A binder for this site on a bacterial DUF2249 domain-containing protein has to cover two kinds of surface at once. A short helix exposes greasy methionine, proline and leucine side chains, while aspartates, histidines and a glutamine lie among and beside them and need polar partners. All structures and binding outcomes here come from a prediction model, with none measured in an assay.

Target sequence: MMTETVLDLRATPPQERHPTVFGTFDHLKAGESFTLVNDHDPMPLHLQFDMNRTGTFEWLTLEKGPEVWRVRVSKVEGSGNCCGGCGG

Starting binder: PLPEEDRKAGLAIFDRVAAKYGNRHEKFKRYLREYLERAMELSPRLEGHRRSFKHFEEDFPFKLFPEQKRMFDELRREVLAYMEKNVEPRLNQ

Modelled complex:
């Protein structure tokens, strides 16, 4: 049985939110994801992903508040030339 | 959500503040503008917008980005002043 990783930032102190989110992302394998849960719009985190991790992630908003924001953050292939020669 | 006239005023404030920085910080400007639009859609209230700005400030590392901090601070100040003077009185009547 598989469970999805969920980062609930509502219980995370503000100073720990950035390390928790990016630490989790950096440990993902290509194709893996986690769901971020917040009590406010996580757009500043989205901006930081776009500034600091450009081209490595997908950002899919699952719920837009006003009480709860849920976003699935996924790690994508960075270069894209892996197994194309192996199996096309 | 904030009425259309007040949303236009808020975005006009953004455009004026952002224009002071020419073509610099394009990505930051795009995200901040969208963030303001979403904040205006979430709540018509001054306190709601104050909270939205506070959340952005807490989540973005402005210590590393002094021009963006100046832009953000000016935007916050002018939008909140607009709402305090032009929106909150209407909603409190």
């Amino acid at each position: 049985m598989m469970t999805e990783t969920v980062l609930d930032l509502r219980a995370t102190p503000p100073q720990e939110r950035h390390p928790t989110v990016f630490g989790t992302f950096d440990h993902l394998k290509a194709g893996e994801s986690f769901t971020l849960v917040n009590d406010h719009d996580p757009m500043p985190l989205h901006l930081q992903f776009d500034m600091n991790r450009t081209g490595t992630f997908e950002w899919l908003t699952l719920e837009k508040g006003p009480e709860v924001w849920r976003v699935r953050v996924s790690k994508v292939e960075g270069s894209g030339n892996c197994c194309g020669g192996c199996g096309g | 959500p904030l009425p259309e006239e007040d949303r236009k005023a808020g975005l006009a404030i953004f455009d004026r503040v952002a224009a002071k920085y020419g073509n610099r910080h394009e990505k930051f400007k795009r995200y901040l503008r969208e963030y303001l639009e979403r904040a205006m859609e979430l709540s018509p209230r001054l306190e709601g917008h104050r909270r939205s700005f506070k959340h952005f400030e807490e989540d973005f590392p402005f210590k590393l980005f002094p021009e963006q901090k100046r832009m953000f601070d000016e935007l916050r100040r002018e939008v909140l002043a607009y709402m305090e003077k032009n929106v909150e009185p209407r909603l409190n009547q």

The binder meets the site mainly through its second and third helices and the loop that follows. Every change below is made in the binder.

## Round 1: positions 17, 42 and 55

With p.Val17Ile, p.Leu42Phe and p.His55Asn, the design ranks far lower than the start. Leu42 originally rests against the target's Pro66 and His55 against its His40, while Val17 has no lasting contact. The variant cannot be placed reliably, so crowding by phenylalanine and the loss of the histidine ring remain only possible causes.

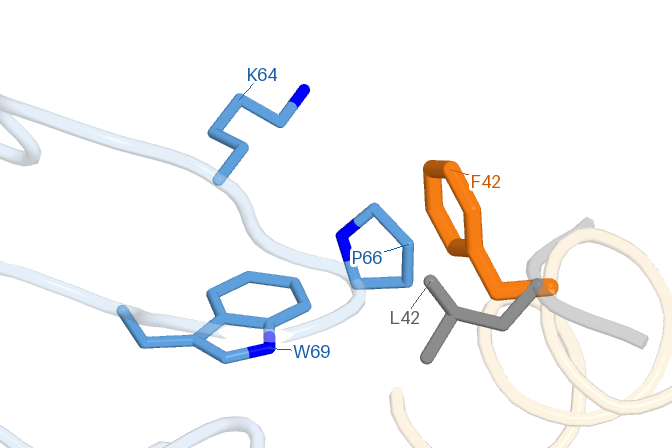
The change p.Leu42Phe near target Lys64, Pro66 and Trp69, with the old side chain gray, the new one orange and target residues blue. In every panel, a dashed line is a polar contact in that particular model; the discussion ignores those that don't recur across predictions.

## Round 2: positions 31, 35 and 68

The changes p.Tyr31His, p.Tyr35His and p.Gln68Pro give a design predicted to bind better, and it becomes the best design so far. On helix 2, His31 keeps tyrosine's contacts with target Met43, His46, Leu47 and Asp50, but not its hydrogen bond to Asp50. His35 still touches target Asp41 and Met43 but no longer Pro44. Position 68 stays off the interface, and binder Lys27 loses its salt bridge to Asp50.

Smaller polar rings may suit this mixed surface, although the lost contacts do not explain a gain and no single change can take the credit.

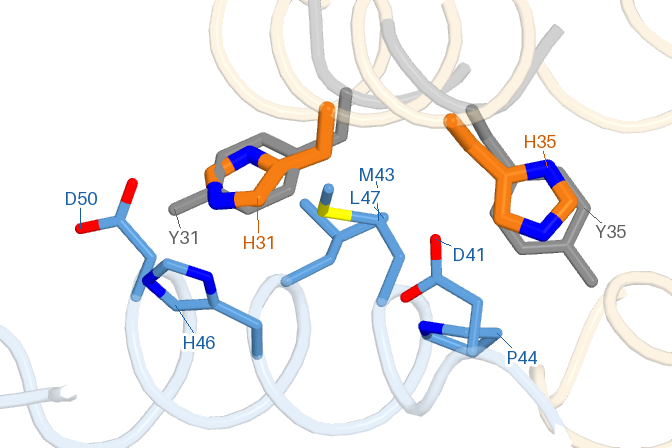
The changes p.Tyr31His and p.Tyr35His beside target Asp41, Met43, Pro44, His46, Leu47 and Asp50.

## Round 3: positions 31 and 38

Combining p.His31Val with p.Arg38Leu ranks far lower, and no dependable pose emerges. Valine is probably too short to cover the target helix as His31 does, and leucine cannot reproduce Arg38's salt bridge to target Asp41.

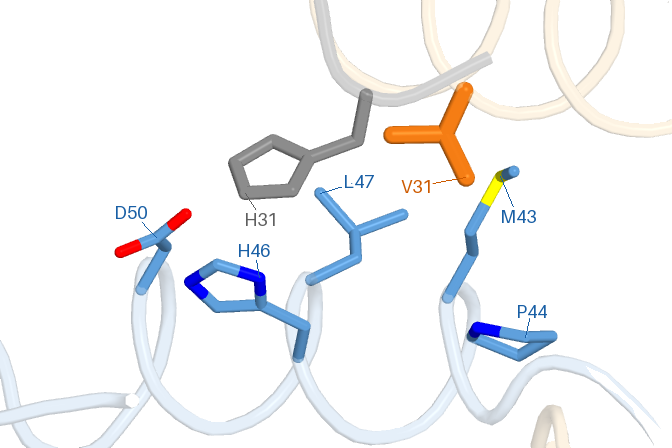
The change p.His31Val facing target Met43, Pro44, His46, Leu47 and Asp50.

## Round 4: positions 27 and 56

A design with p.Lys27Arg and p.Phe56Ser is predicted to bind worse. Lys27 lies against target Asp50 and Met51 and hydrogen-bonds to Thr54 and the Asp50 backbone. Arginine retains only a contact with Asp50, so equal charge does not ensure equal fit. Serine merely grazes target Met43 and Pro44, where Phe56 gave Pro44 a nonpolar ring to rest on.

Elsewhere, binder His35 gains a hydrogen bond to target Asp41 and Phe60 reaches Pro44, but His31, Glu34 and Asp59 lose interactions.

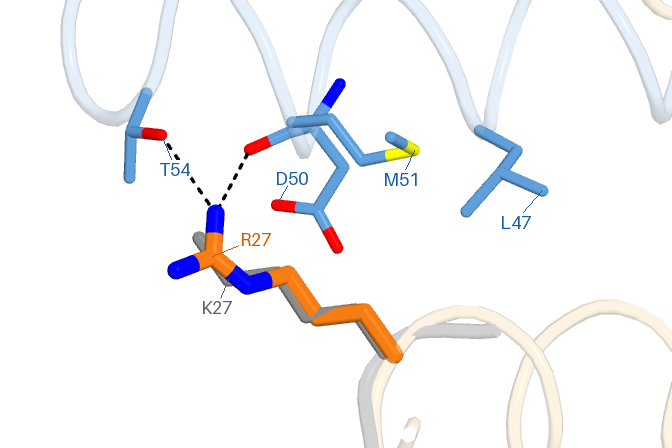
The change p.Lys27Arg near target Leu47, Asp50, Met51 and Thr54.

## Round 5: positions 27 and 28

The pair p.Lys27Ala and p.Phe28Leu ranks far below the best design so far. The complex is too uncertain to inspect, but alanine lacks lysine's hydrogen-bonding tip, and leucine may cover target Leu47 less well than Phe28 does.

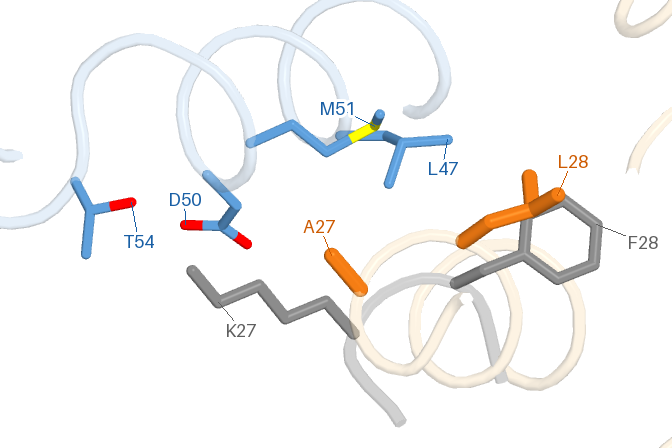
The changes p.Lys27Ala and p.Phe28Leu by target Leu47, Asp50, Met51 and Thr54.

## Round 6: positions 30 and 59

Predicted binding is far worse with p.Arg30Val and p.Asp59Pro, and the binder's placement becomes uncertain. Valine removes the charge that pairs with target Asp50. Asp59 hydrogen-bonds to target His40, touches Pro44 and bonds through its backbone to Gln48. Proline lacks the carboxylate and could also distort helix 3.

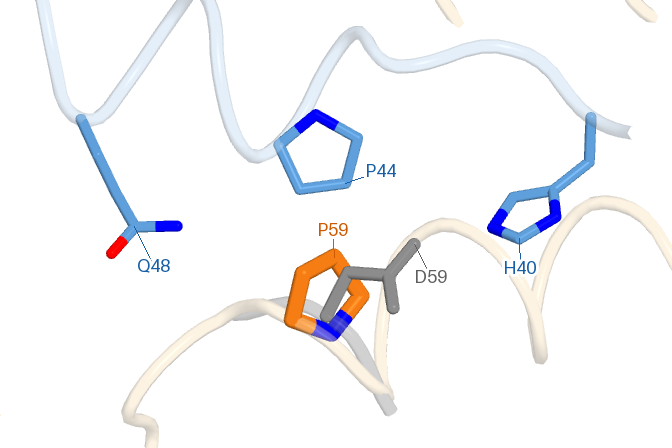
The change p.Asp59Pro, overlaid on the earlier pose, with target His40, Pro44 and Gln48.

## Round 7: positions 31 and 34

Introducing p.His31Arg and p.Glu34Phe sends the design far down the ranking. Both original residues touch target Met43. A long cation and a bulky ring may crowd that spot, though there is no trustworthy pose to confirm it.

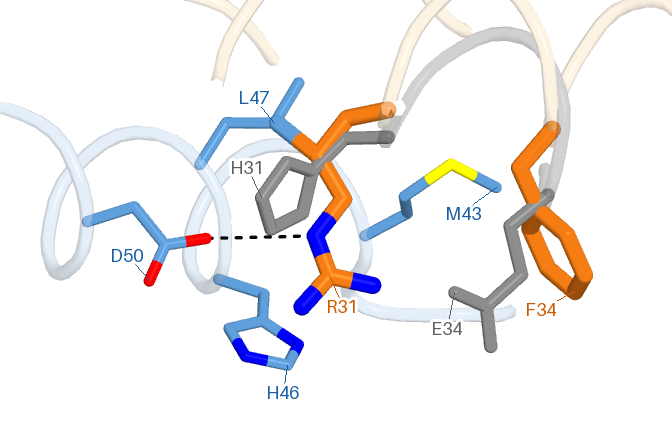
The changes p.His31Arg and p.Glu34Phe near target Met43, His46, Leu47 and Asp50.

## Round 8: positions 38 and 58

With p.Arg38Asn and p.Glu58Arg, the design ranks higher, and both changes are carried forward. Asn38 trades arginine's salt bridge to target Asp41 for hydrogen bonds to Asp41 and Lys64, and it lies against the target's Lys64 and Trp69. Binder Glu41 also gains a salt bridge to that lysine.

An amide both donates and accepts hydrogen bonds, which plausibly suits a spot between an acid and a base. Arg58 replaces a residue with no lasting contact and puts a positive charge near target Arg17, hardly an obvious benefit, but the two changes are not tested apart.

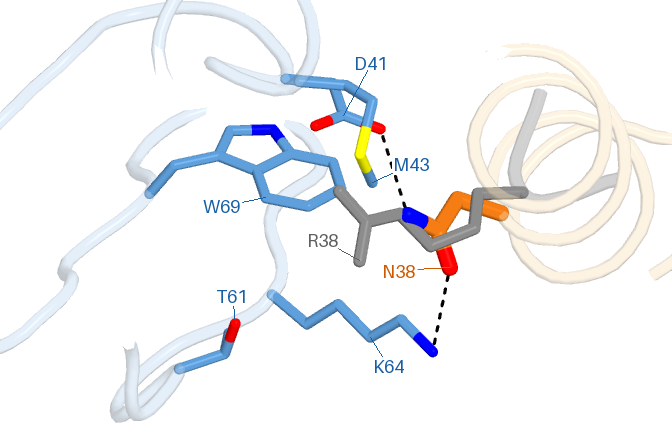
The change p.Arg38Asn among target Asp41, Met43, Thr61, Lys64 and Trp69.

## Round 9: positions 10 and 64

The variant with p.Gly10Ala and p.Leu64Asn is predicted to bind better and becomes the best design so far. Neither position makes lasting contact with the target, before or after. Even so, binder His35 gains a hydrogen bond to target Asp41 and Leu42 settles against Pro66, while Asn38 loses its packing against target Lys64 but keeps the hydrogen bond.

The effect is presumably indirect. Alanine may steady helix 1, and asparagine may suit the loop better than leucine.

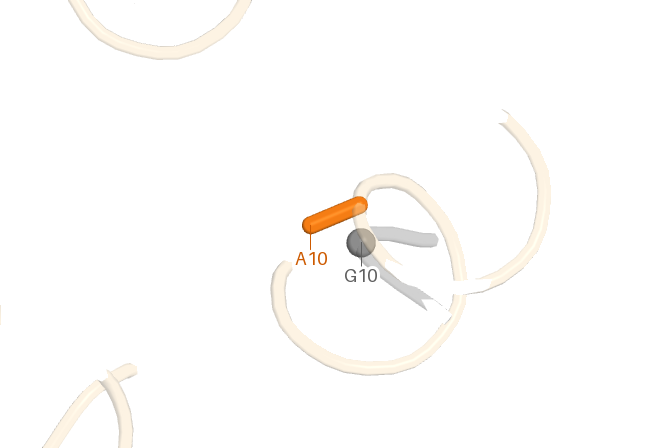
The change p.Gly10Ala, with no target residue near enough to draw.

## Round 10: positions 41 and 60

Together, p.Glu41Tyr and p.Phe60Asp rank far lower, leaving the binding mode unresolved. Binder Glu41 now only brushes target Lys64, whereas Phe60 covers target Leu47, Gln48 and Met51. Putting a charge against that largely greasy patch is the likelier problem.

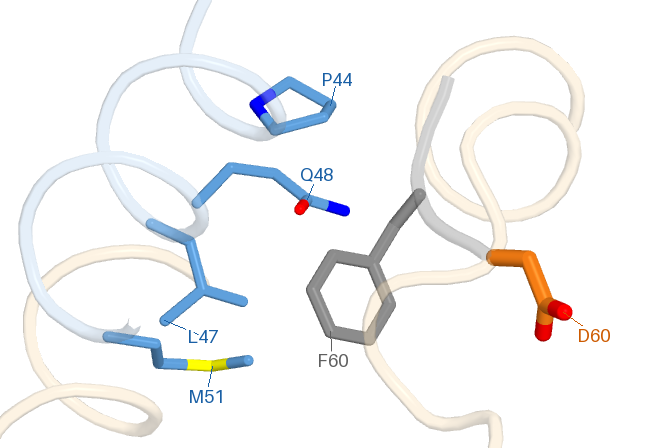
The change p.Phe60Asp facing target Pro44, Leu47, Gln48 and Met51.

## Round 11: positions 27 and 59

Pairing p.Lys27Arg with p.Asp59Met gives far worse predicted binding and no reliable complex. Arginine may again miss the lysine's hydrogen bonds, and methionine is a poor substitute for Asp59 as a partner of target His40.

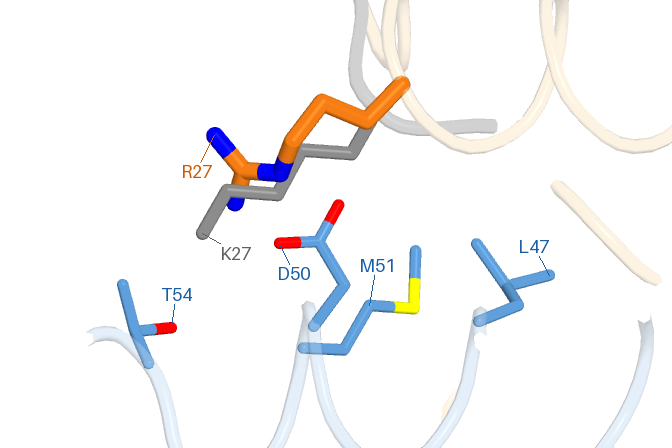
The change p.Lys27Arg alongside target Leu47, Asp50, Met51 and Thr54.

## Round 12: positions 56 and 59

The design carrying p.Phe56Ile and p.Asp59Asn ranks far lower, with its pose in doubt. Isoleucine stays nonpolar but lacks the flat ring that now meets target Met43 and Pro44. Asparagine keeps aspartate's size but drops its charge. Either difference could matter.

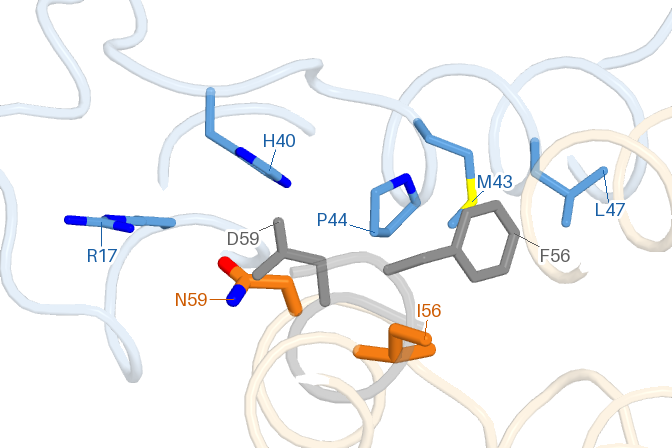
The changes p.Phe56Ile and p.Asp59Asn near target Arg17, His40, Met43, Pro44 and Leu47.

## Round 13: positions 30 and 60

After p.Arg30His and p.Phe60Trp, the binder is predicted to bind far worse and cannot be positioned with confidence. Histidine, shorter and mostly neutral, is unlikely to keep the salt bridge to target Asp50. Tryptophan may be too large for Phe60's place over target Leu47 and Met51.

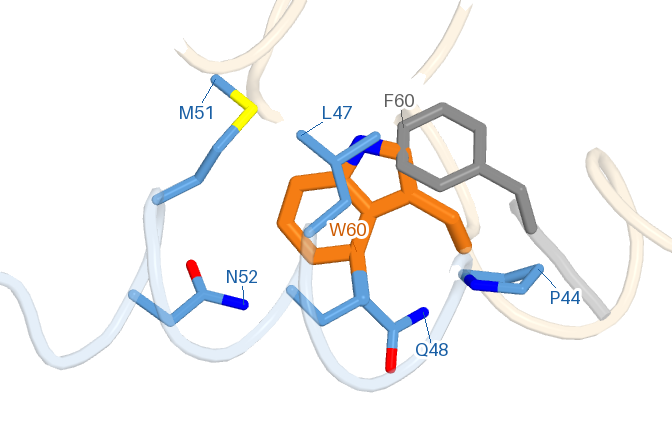
The change p.Phe60Trp by target Pro44, Leu47, Gln48, Met51 and Asn52.

## Round 14: positions 30 and 42

The changes p.Arg30Glu and p.Leu42Ala rank far lower. No credible pose results, but glutamate would be expected to repel target Asp50, and alanine probably falls short of target Pro66 and Trp69, both of which Leu42 now touches.

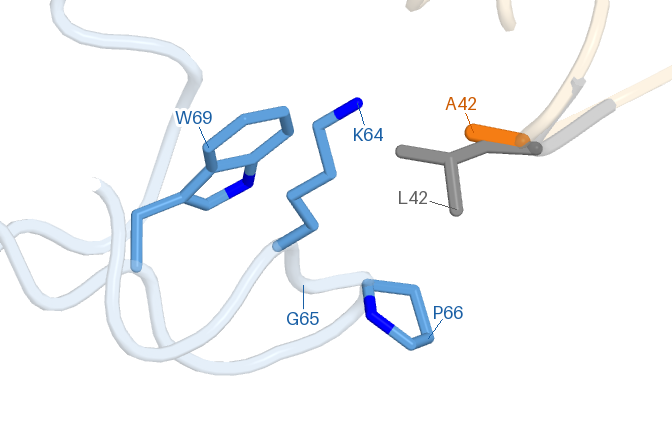
The change p.Leu42Ala, overlaid on the earlier pose, with target Lys64, Gly65, Pro66 and Trp69.

## Round 15: positions 27, 35 and 42

Far worse binding is predicted for p.Lys27Arg, p.His35Phe and p.Leu42Asp, and the arrangement of the complex is unclear. Besides replacing the lysine, this set removes His35's means of hydrogen bonding to target Asp41 and puts a charge where leucine meets the rings of target Pro66 and Trp69.

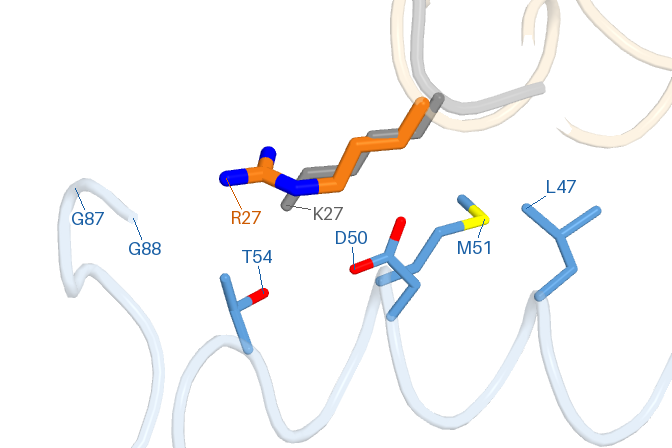
The change p.Lys27Arg with target Leu47, Asp50, Met51, Thr54, Gly87 and Gly88.

## Round 16: positions 31 and 38

Applying p.His31Tyr and p.Asn38Arg, both returns to starting residues, ranks far lower. Tyr31 keeps the histidine's contacts and adds hydrogen bonds to target His46 and Asp50. Arg38 forms a salt bridge with target Asp41 and touches Met43, but gives up Lys64 and Trp69. Binder Lys27 regains its salt bridge to Asp50 yet leaves Met51, and His35 loses hold of Asp41.

New polar bonds therefore do not guarantee a higher rank. The larger side chains may shift helix 2 away from its other partners.

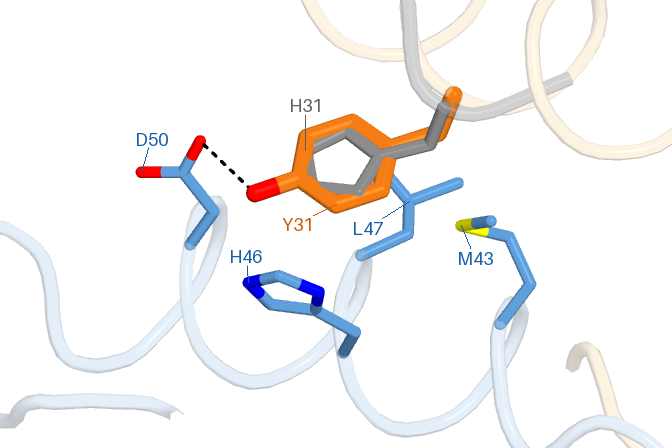
The change p.His31Tyr against target Met43, His46, Leu47 and Asp50.

## Round 17: positions 27, 42 and 55

With p.Lys27Tyr, p.Leu42Glu and p.His55Ser, predicted binding is far worse and no pose is convincing. Rigid tyrosine may not reach the lysine's partners, glutamate brings charge to target Pro66 and Trp69, and serine offers little surface to target His40.

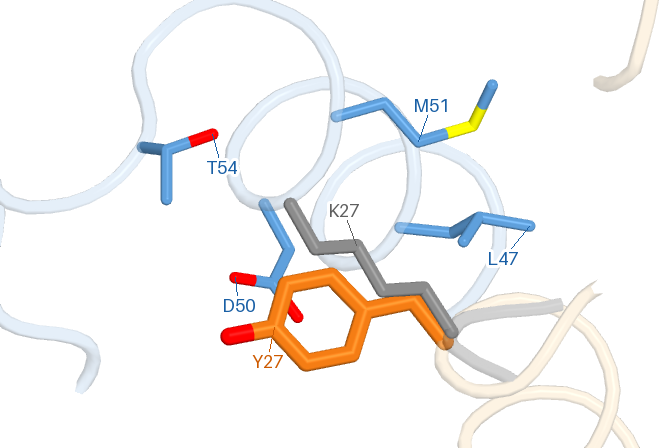
The change p.Lys27Tyr, overlaid on the earlier pose, with target Leu47, Asp50, Met51 and Thr54.

## Round 18: positions 56, 59 and 61

The set p.Phe56Tyr, p.Asp59His and p.Pro61Phe ranks far lower, without a dependable structure. It adds a hydroxyl near target Met43 and Pro44, removes the carboxylate beside His40, and replaces the loop proline that touches Gln48. Crowding or a reshaped loop could be responsible.

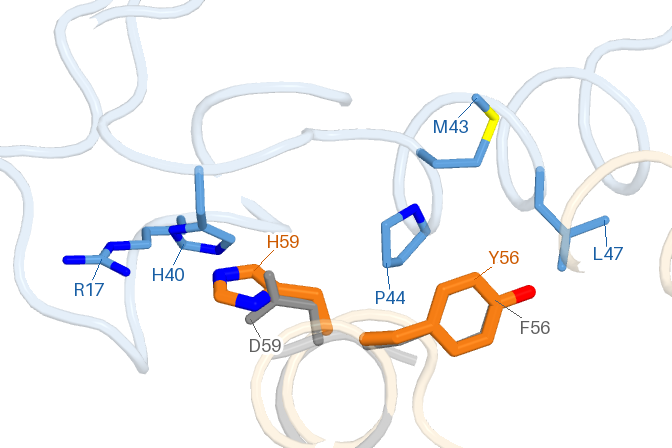
The changes p.Phe56Tyr and p.Asp59His, overlaid on the earlier pose, with target Arg17, His40, Met43, Pro44 and Leu47.

## What the predictions favor

The best design overall comes from round 9. It carries p.Gly10Ala, p.Tyr31His, p.Tyr35His, p.Arg38Asn, p.Glu58Arg, p.Leu64Asn and p.Gln68Pro, ranks far higher than the start, and has a confidently predicted interface.

Final binder: PLPEEDRKAALAIFDRVAAKYGNRHEKFKRHLREHLENAMELSPRLEGHRRSFKHFERDFPFKNFPEPKRMFDELRREVLAYMEKNVEPRLNQ

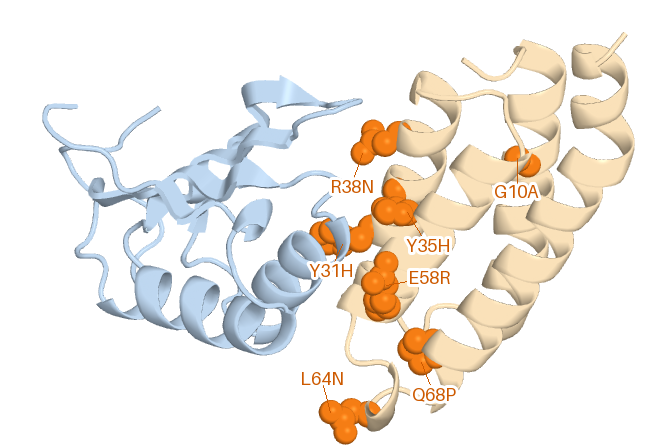
The final complex, with the target pale blue, the binder pale orange and side chains that differ from the start as orange spheres.

Because changes always come in groups, the preference at any one position is an inference. Along binder helix 2, the predictions favor Lys27 and Arg30 around target Asp50, compact histidines at 31 and 35 over the target helix and Asp41, and a neutral amide at 38 between target Asp41 and Lys64. On helix 3, they favor His55 and Asp59 beside target His40, with Asp59 and the loop's Pro61 also meeting Gln48.

Nonpolar cover comes from binder Phe28, Phe56, Phe60 and Phe65 over target Met43, Pro44, Leu47 and Met51, and from Leu42 against target Pro66 and Trp69. The predictions argue against charging or resizing the nonpolar residues at 42, 56 and 60, removing the positive charge at 30, or restoring tyrosine at 31 together with arginine at 38. Even close substitutes, such as arginine at 27 or asparagine at 59, appear only in designs that rank lower.